User: The target is a chorismate mutase from Chloroflexota, possibly just one domain of it: MNQFRGIRGATTSDGNSQSEIEEATSELLQACISKNDVETEDIAAAIFTVSQDITAYNPATVARKRLNWNFVPLLDVYQAPISSDLKYCIRVLLLVNSNKSQEELSKNFQYLKNAKHLREN

The starting design is a nanobody: QVQLVESGGGLVQPGGSLRLSCAASGFKFRVRLMNWYRQVPGQGLEWVTSIDLMGKATYADSVKGRFTVSRDNPKSTVSLQMNSLKPEDTGVYYCMAQRVGDPEDQHWGQGTQVTVSS

How does it sit on the target?

Model: The structures and the effects of mutations are all inferred by computation rather than measured. Numbering runs sequentially along each chain, not by an antibody scheme.

The nanobody covers a target helix and the loop after it. In CDR1, K28 and R32 engage the target's D37, and V31's backbone hydrogen-bonds to the target's S34. In CDR2, D52 and L53 hold the target's Q30, M54 leans on its R66 and L67, and K56 forms a salt bridge with its E23. In CDR3, R99, V100 and D102 lie along the target's Q30 to D37 stretch.

User: What happens with D52F and L53V together in CDR2?

Model: The pair is predicted to be severely damaging. Originally, both residues hydrogen-bond to the target's Q30, and L53 also rests against the target's I33. The variant has no reliable placement on the target. Phenylalanine cannot make aspartate's side-chain hydrogen bond, and valine has less reach than leucine, but either or both could be responsible. The starting design remains the running best.

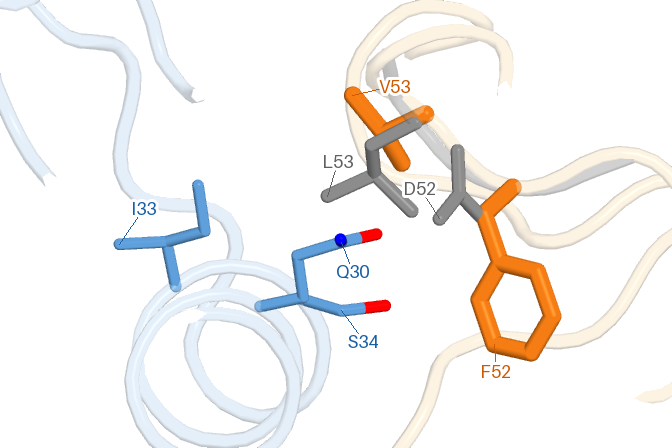
D52F and L53V, laid onto the earlier pose near the target's Q30, I33 and S34, with old side chains gray, new ones orange and target residues blue. Dashes in these pictures mark polar contacts in a single prediction; the discussion ignores those that don't recur across predictions.

User: What about R30H in CDR1 with D102R in CDR3?

Model: These are predicted to do heavy damage, leaving no trustworthy pose, and both are dropped. The binder's R30 only grazes the target's E39, while D102 lies against the target's K35. Arginine at 102 may repel that lysine, though this round cannot separate the mutations.

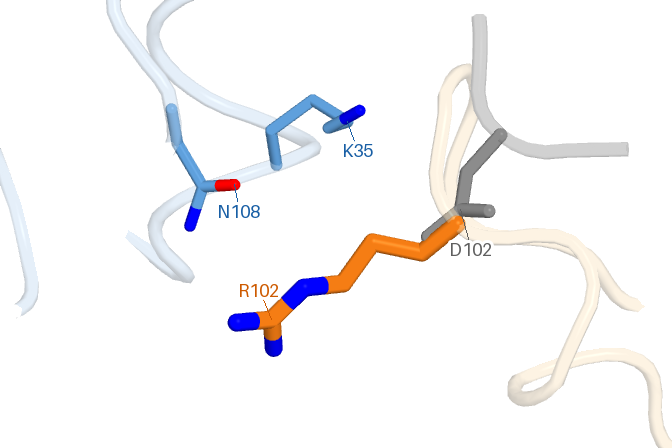
D102R, laid onto the earlier pose, with the target's K35 and N108.

User: How does L53F fare by itself?

Model: It is predicted to be very damaging, so leucine stays. Its fit against the target's Q30 and I33 gives way to an uncertain pose. Phenylalanine is also hydrophobic, which suggests that shape matters here as well as greasiness.

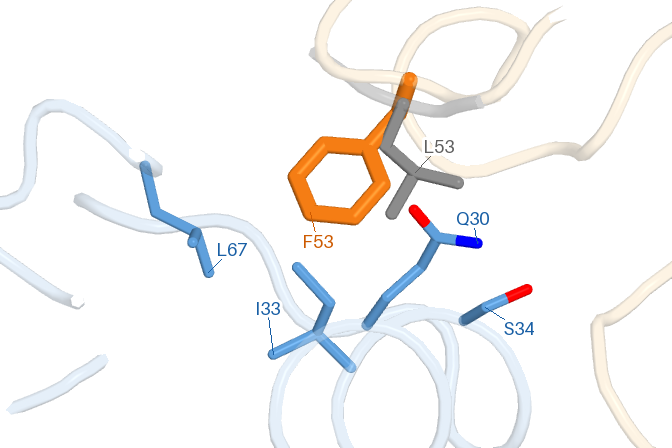
L53F with the target's Q30, I33, S34 and L67.

User: And M54I, next door in CDR2?

Model: M54I is predicted to be advantageous and gives a new running best. Isoleucine sits against the target's R66 and L67, as methionine does. Elsewhere, the binder's V31 now contacts the target's I33, and like charges separate: the binder's K56 from the target's R66, and the binder's R99 from the target's K100. The stiffer, branched side chain may seat the whole nanobody better.

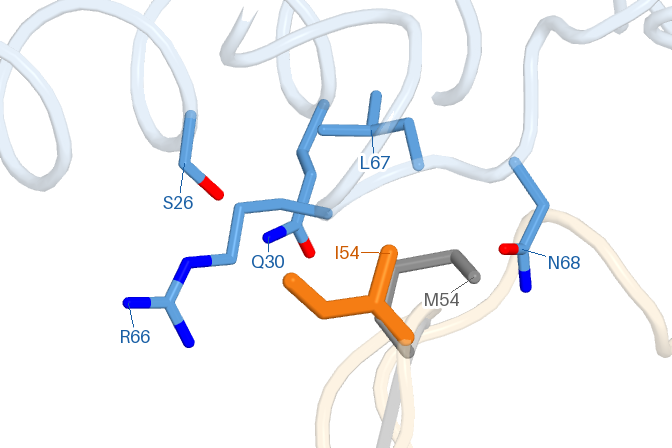
M54I with the target's S26, Q30, R66, L67 and N68.

User: What does V31T do in CDR1?

Model: The prediction is that it is damaging, and valine is kept. Threonine preserves the backbone bond to the target's S34 but trades packing on I33 for a hydrogen bond to D37. At the target's E39, the binder's R30 gains a salt bridge while K28 loses contact. The polar gains apparently do not repay the lost hydrophobic packing.

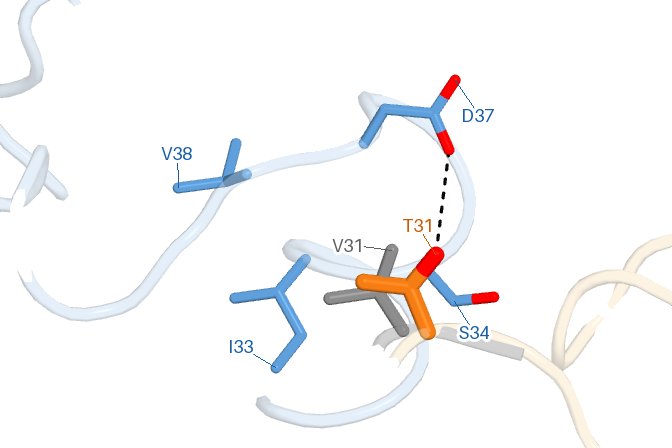
V31T with the target's I33, S34, D37 and V38.

User: How about V100F in CDR3?

Model: This mutation is predicted to be advantageous and joins M54I in the running best. Valine lies on the target's Q30, A31 and S34. Phenylalanine covers E27, Q30 and A31 instead, still bonding to S34 through its backbone. The binder's G101 also gains a backbone hydrogen bond to the target's K35. The broad ring probably suits the open helix surface around the small A31.

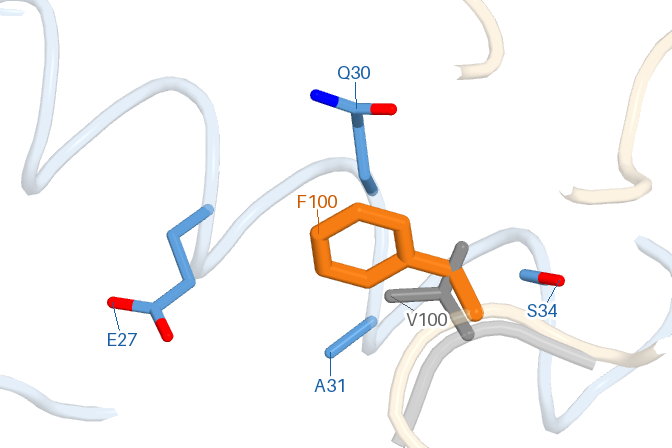
V100F with the target's E27, Q30, A31 and S34.

User: What comes of G55S in CDR2 plus G101P in CDR3?

Model: Together they are predicted to be advantageous, and both enter the running best. Neither glycine nor serine at 55 touches the target consistently. Proline at 101 gives up glycine's backbone bond and only brushes the target's A31 and K35.

The gains are nearby. The binder's E104 now packs and forms a salt bridge with the target's K35, and R99 swaps packing on the target's S34 for a hydrogen bond to its backbone. Replacing flexible glycines may steady the loops, but neither mutation can be credited alone.

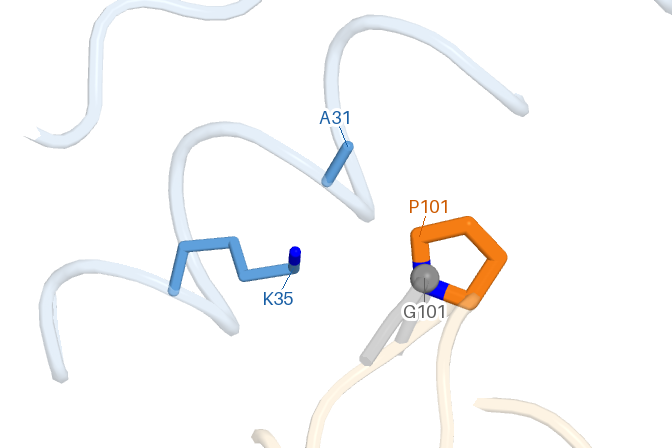
G101P with the target's A31 and K35.

User: What does F100Y change?

Model: It is predicted to be tolerated, with no real gain, so the running best keeps phenylalanine. Tyrosine covers the same E27, Q30 and A31 of the target and retains the backbone bond to S34. The ring seems to do the work, as the hydroxyl finds no new partner.

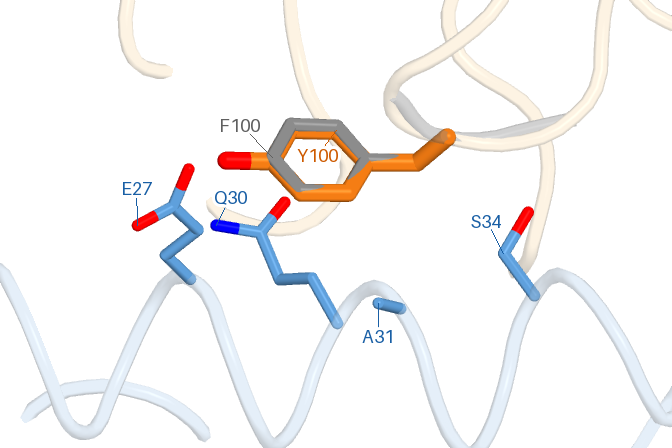
F100Y with the target's E27, Q30, A31 and S34.

User: And I54E combined with F100E?

Model: Severe damage is predicted, and neither is carried forward. Isoleucine packs on the target's R66 and L67, and phenylalanine on its E27, Q30 and A31, but with the glutamates no dependable pose emerges. Charge on these packing surfaces is probably costly, and E100 could repel the target's E27. Each mutation's share is unknown.

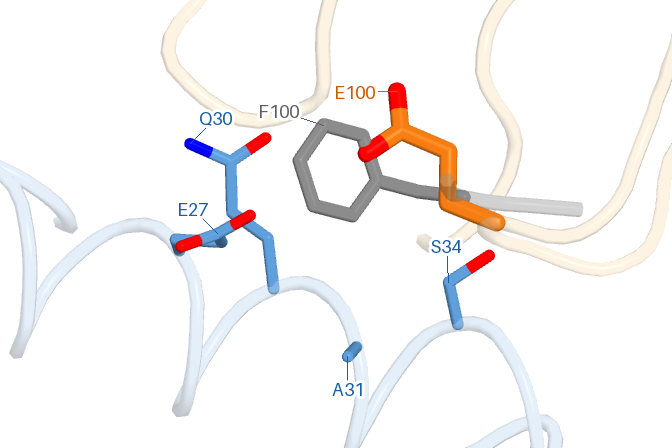
F100E with the target's E27, Q30, A31 and S34.

User: Back in CDR2, how does L53H do?

Model: Histidine is predicted to be highly damaging and is set aside. The nanobody no longer settles into a clear position. A flat, polar ring is presumably a poor substitute for leucine against the target's Q30 and I33.

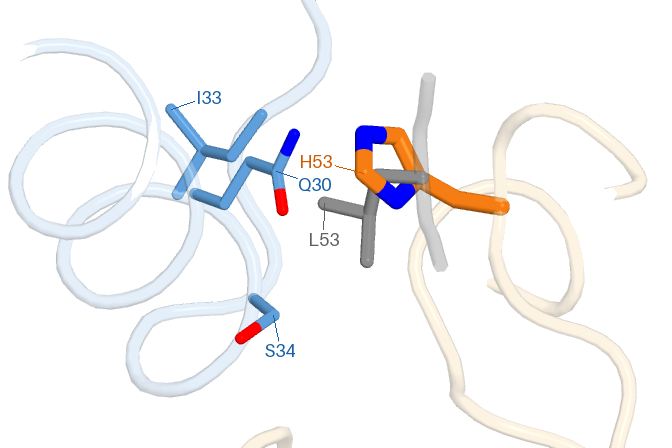
L53H with the target's Q30, I33 and S34.

User: What about R32W in CDR1?

Model: R32W is predicted to be tolerated, leaving the running best unchanged. Arginine's salt bridge to the target's D37 becomes a hydrogen bond from tryptophan. A neutral donor may be enough here, perhaps because the binder's R99 still pairs with that aspartate.

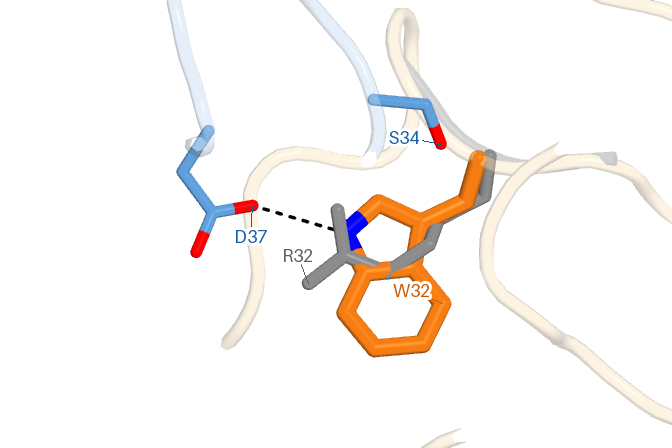
R32W with the target's S34 and D37.

User: What is the outcome of L53D?

Model: It is predicted to be strongly damaging, so leucine is retained. No credible pose replaces the contacts with the target's Q30 and I33. Aspartate is short and charged, and likely cannot cover that hydrophobic isoleucine.

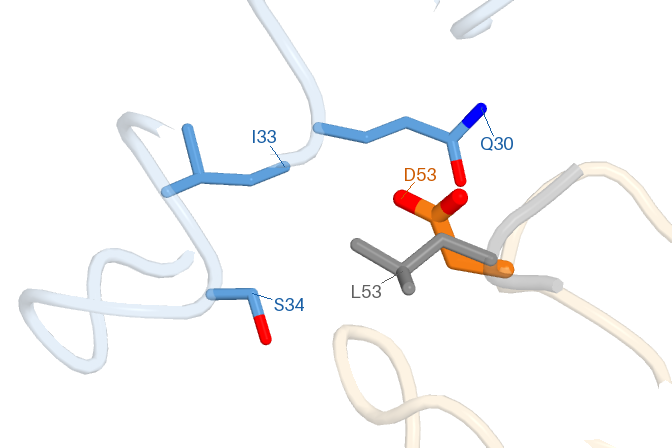
L53D, laid onto the earlier pose, with the target's Q30, I33 and S34.

User: And D52E, beside it?

Model: The longer acid is predicted to be tolerated, without displacing the running best. Glutamate keeps the hydrogen bond to the target's Q30 but loses aspartate's packing there. Meanwhile, the binder's I54 adds a backbone bond to Q30, and P101 settles onto the target's A31. These shifts seem to cancel out.

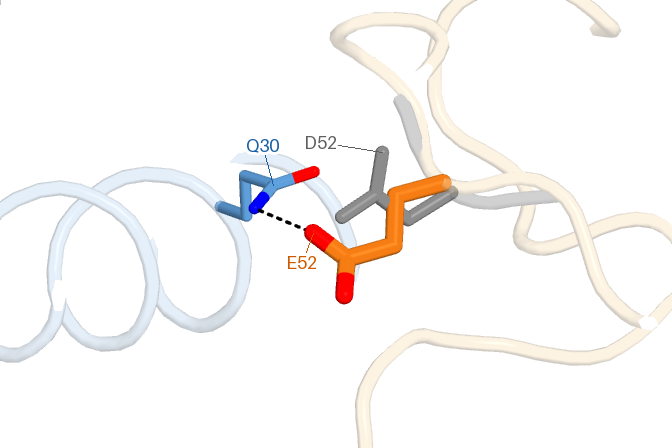
D52E with the target's Q30.

User: How does V31N turn out?

Model: Asparagine is predicted to be damaging, and valine stays. It keeps the backbone bond to the target's S34 and adds a hydrogen bond to the backbone of V38, but loses the packing on I33. As with threonine, a polar contact appears to be worth less than the hydrophobic one it replaces.

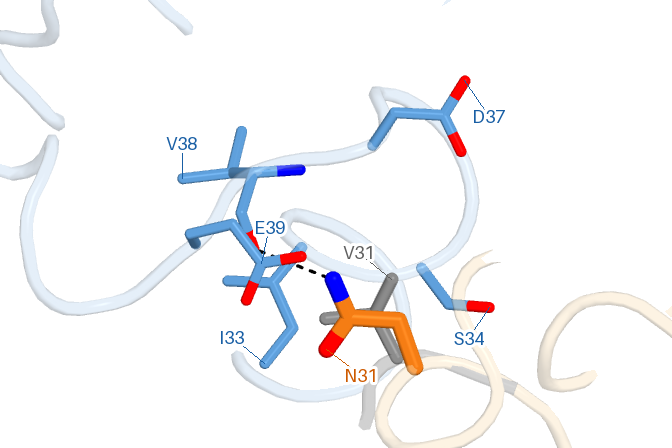
V31N with the target's I33, S34, D37, V38 and E39.

User: What does D102G do in CDR3?

Model: By prediction it is tolerated and makes little difference, so it is not adopted. In the running best, aspartate only skims the target's K35, whereas glycine hydrogen-bonds to it through the backbone. The acid seems dispensable, possibly because the binder's E104 already pairs with that lysine.

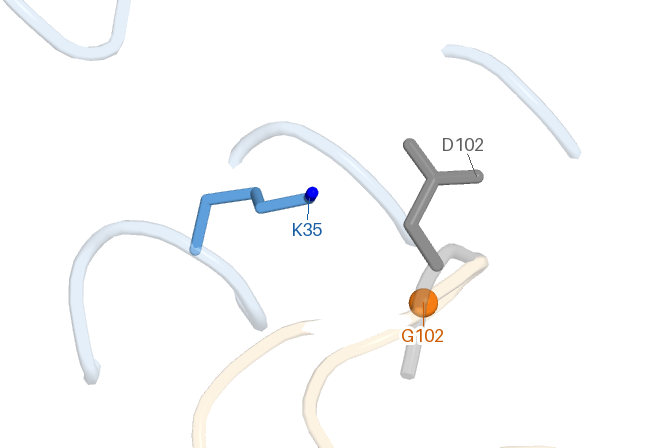
D102G with the target's K35.

User: And F100M?

Model: F100M is predicted to be damaging, and phenylalanine remains. Methionine keeps the backbone bond to the target's S34 and packs on Q30 and S34, but leaves E27 and A31. The binder's P101 moves onto A31, while R99 and E104 stop packing on the target's K35. A flexible chain apparently covers this helix less well than a ring.

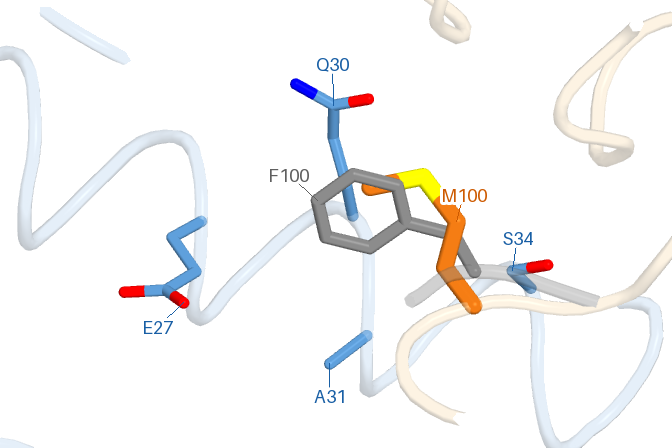
F100M with the target's E27, Q30, A31 and S34.

User: Which design is best overall?

Model: The one carrying M54I, G55S, V100F and G101P. It is predicted to be far better than the start, with a confidently modelled interface.

Its sequence is: QVQLVESGGGLVQPGGSLRLSCAASGFKFRVRLMNWYRQVPGQGLEWVTSIDLISKATYADSVKGRFTVSRDNPKSTVSLQMNSLKPEDTGVYYCMAQRFPDPEDQHWGQGTQVTVSS

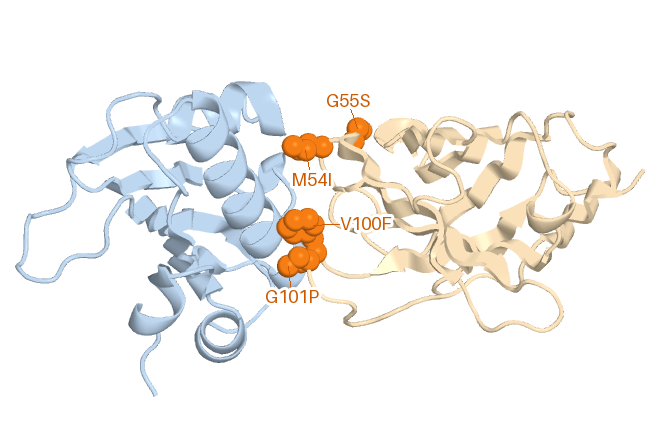
The whole final complex, with the target pale blue, the binder pale orange and side chains that differ from the start as orange spheres.

User: What does this target want from a binder?

Model: The predictions favor well-fitted hydrophobic side chains along the target's E27 to S34 helix. On the binder, that means leucine at 53 and valine at 31 against the target's I33, and an aromatic ring at 100 over its E27, Q30 and A31. Isoleucine at 54 suits the neighboring R66 and L67. Serine at 55 and proline at 101 are favored as a pair.

Polar contacts surround this core. Either acid at binder position 52 can hydrogen-bond to the target's Q30, and either arginine or tryptophan at 32 can engage its D37. The binder's K28 and R99 also meet D37, while K56 and E104 pair with the target's E23 and K35, though none of these is tested by mutation.

The predictions argue most consistently against replacing the binder's L53. They also disfavor polar residues at 31, methionine in place of the ring at 100, glutamates at 54 and 100 together, and R30H combined with D102R.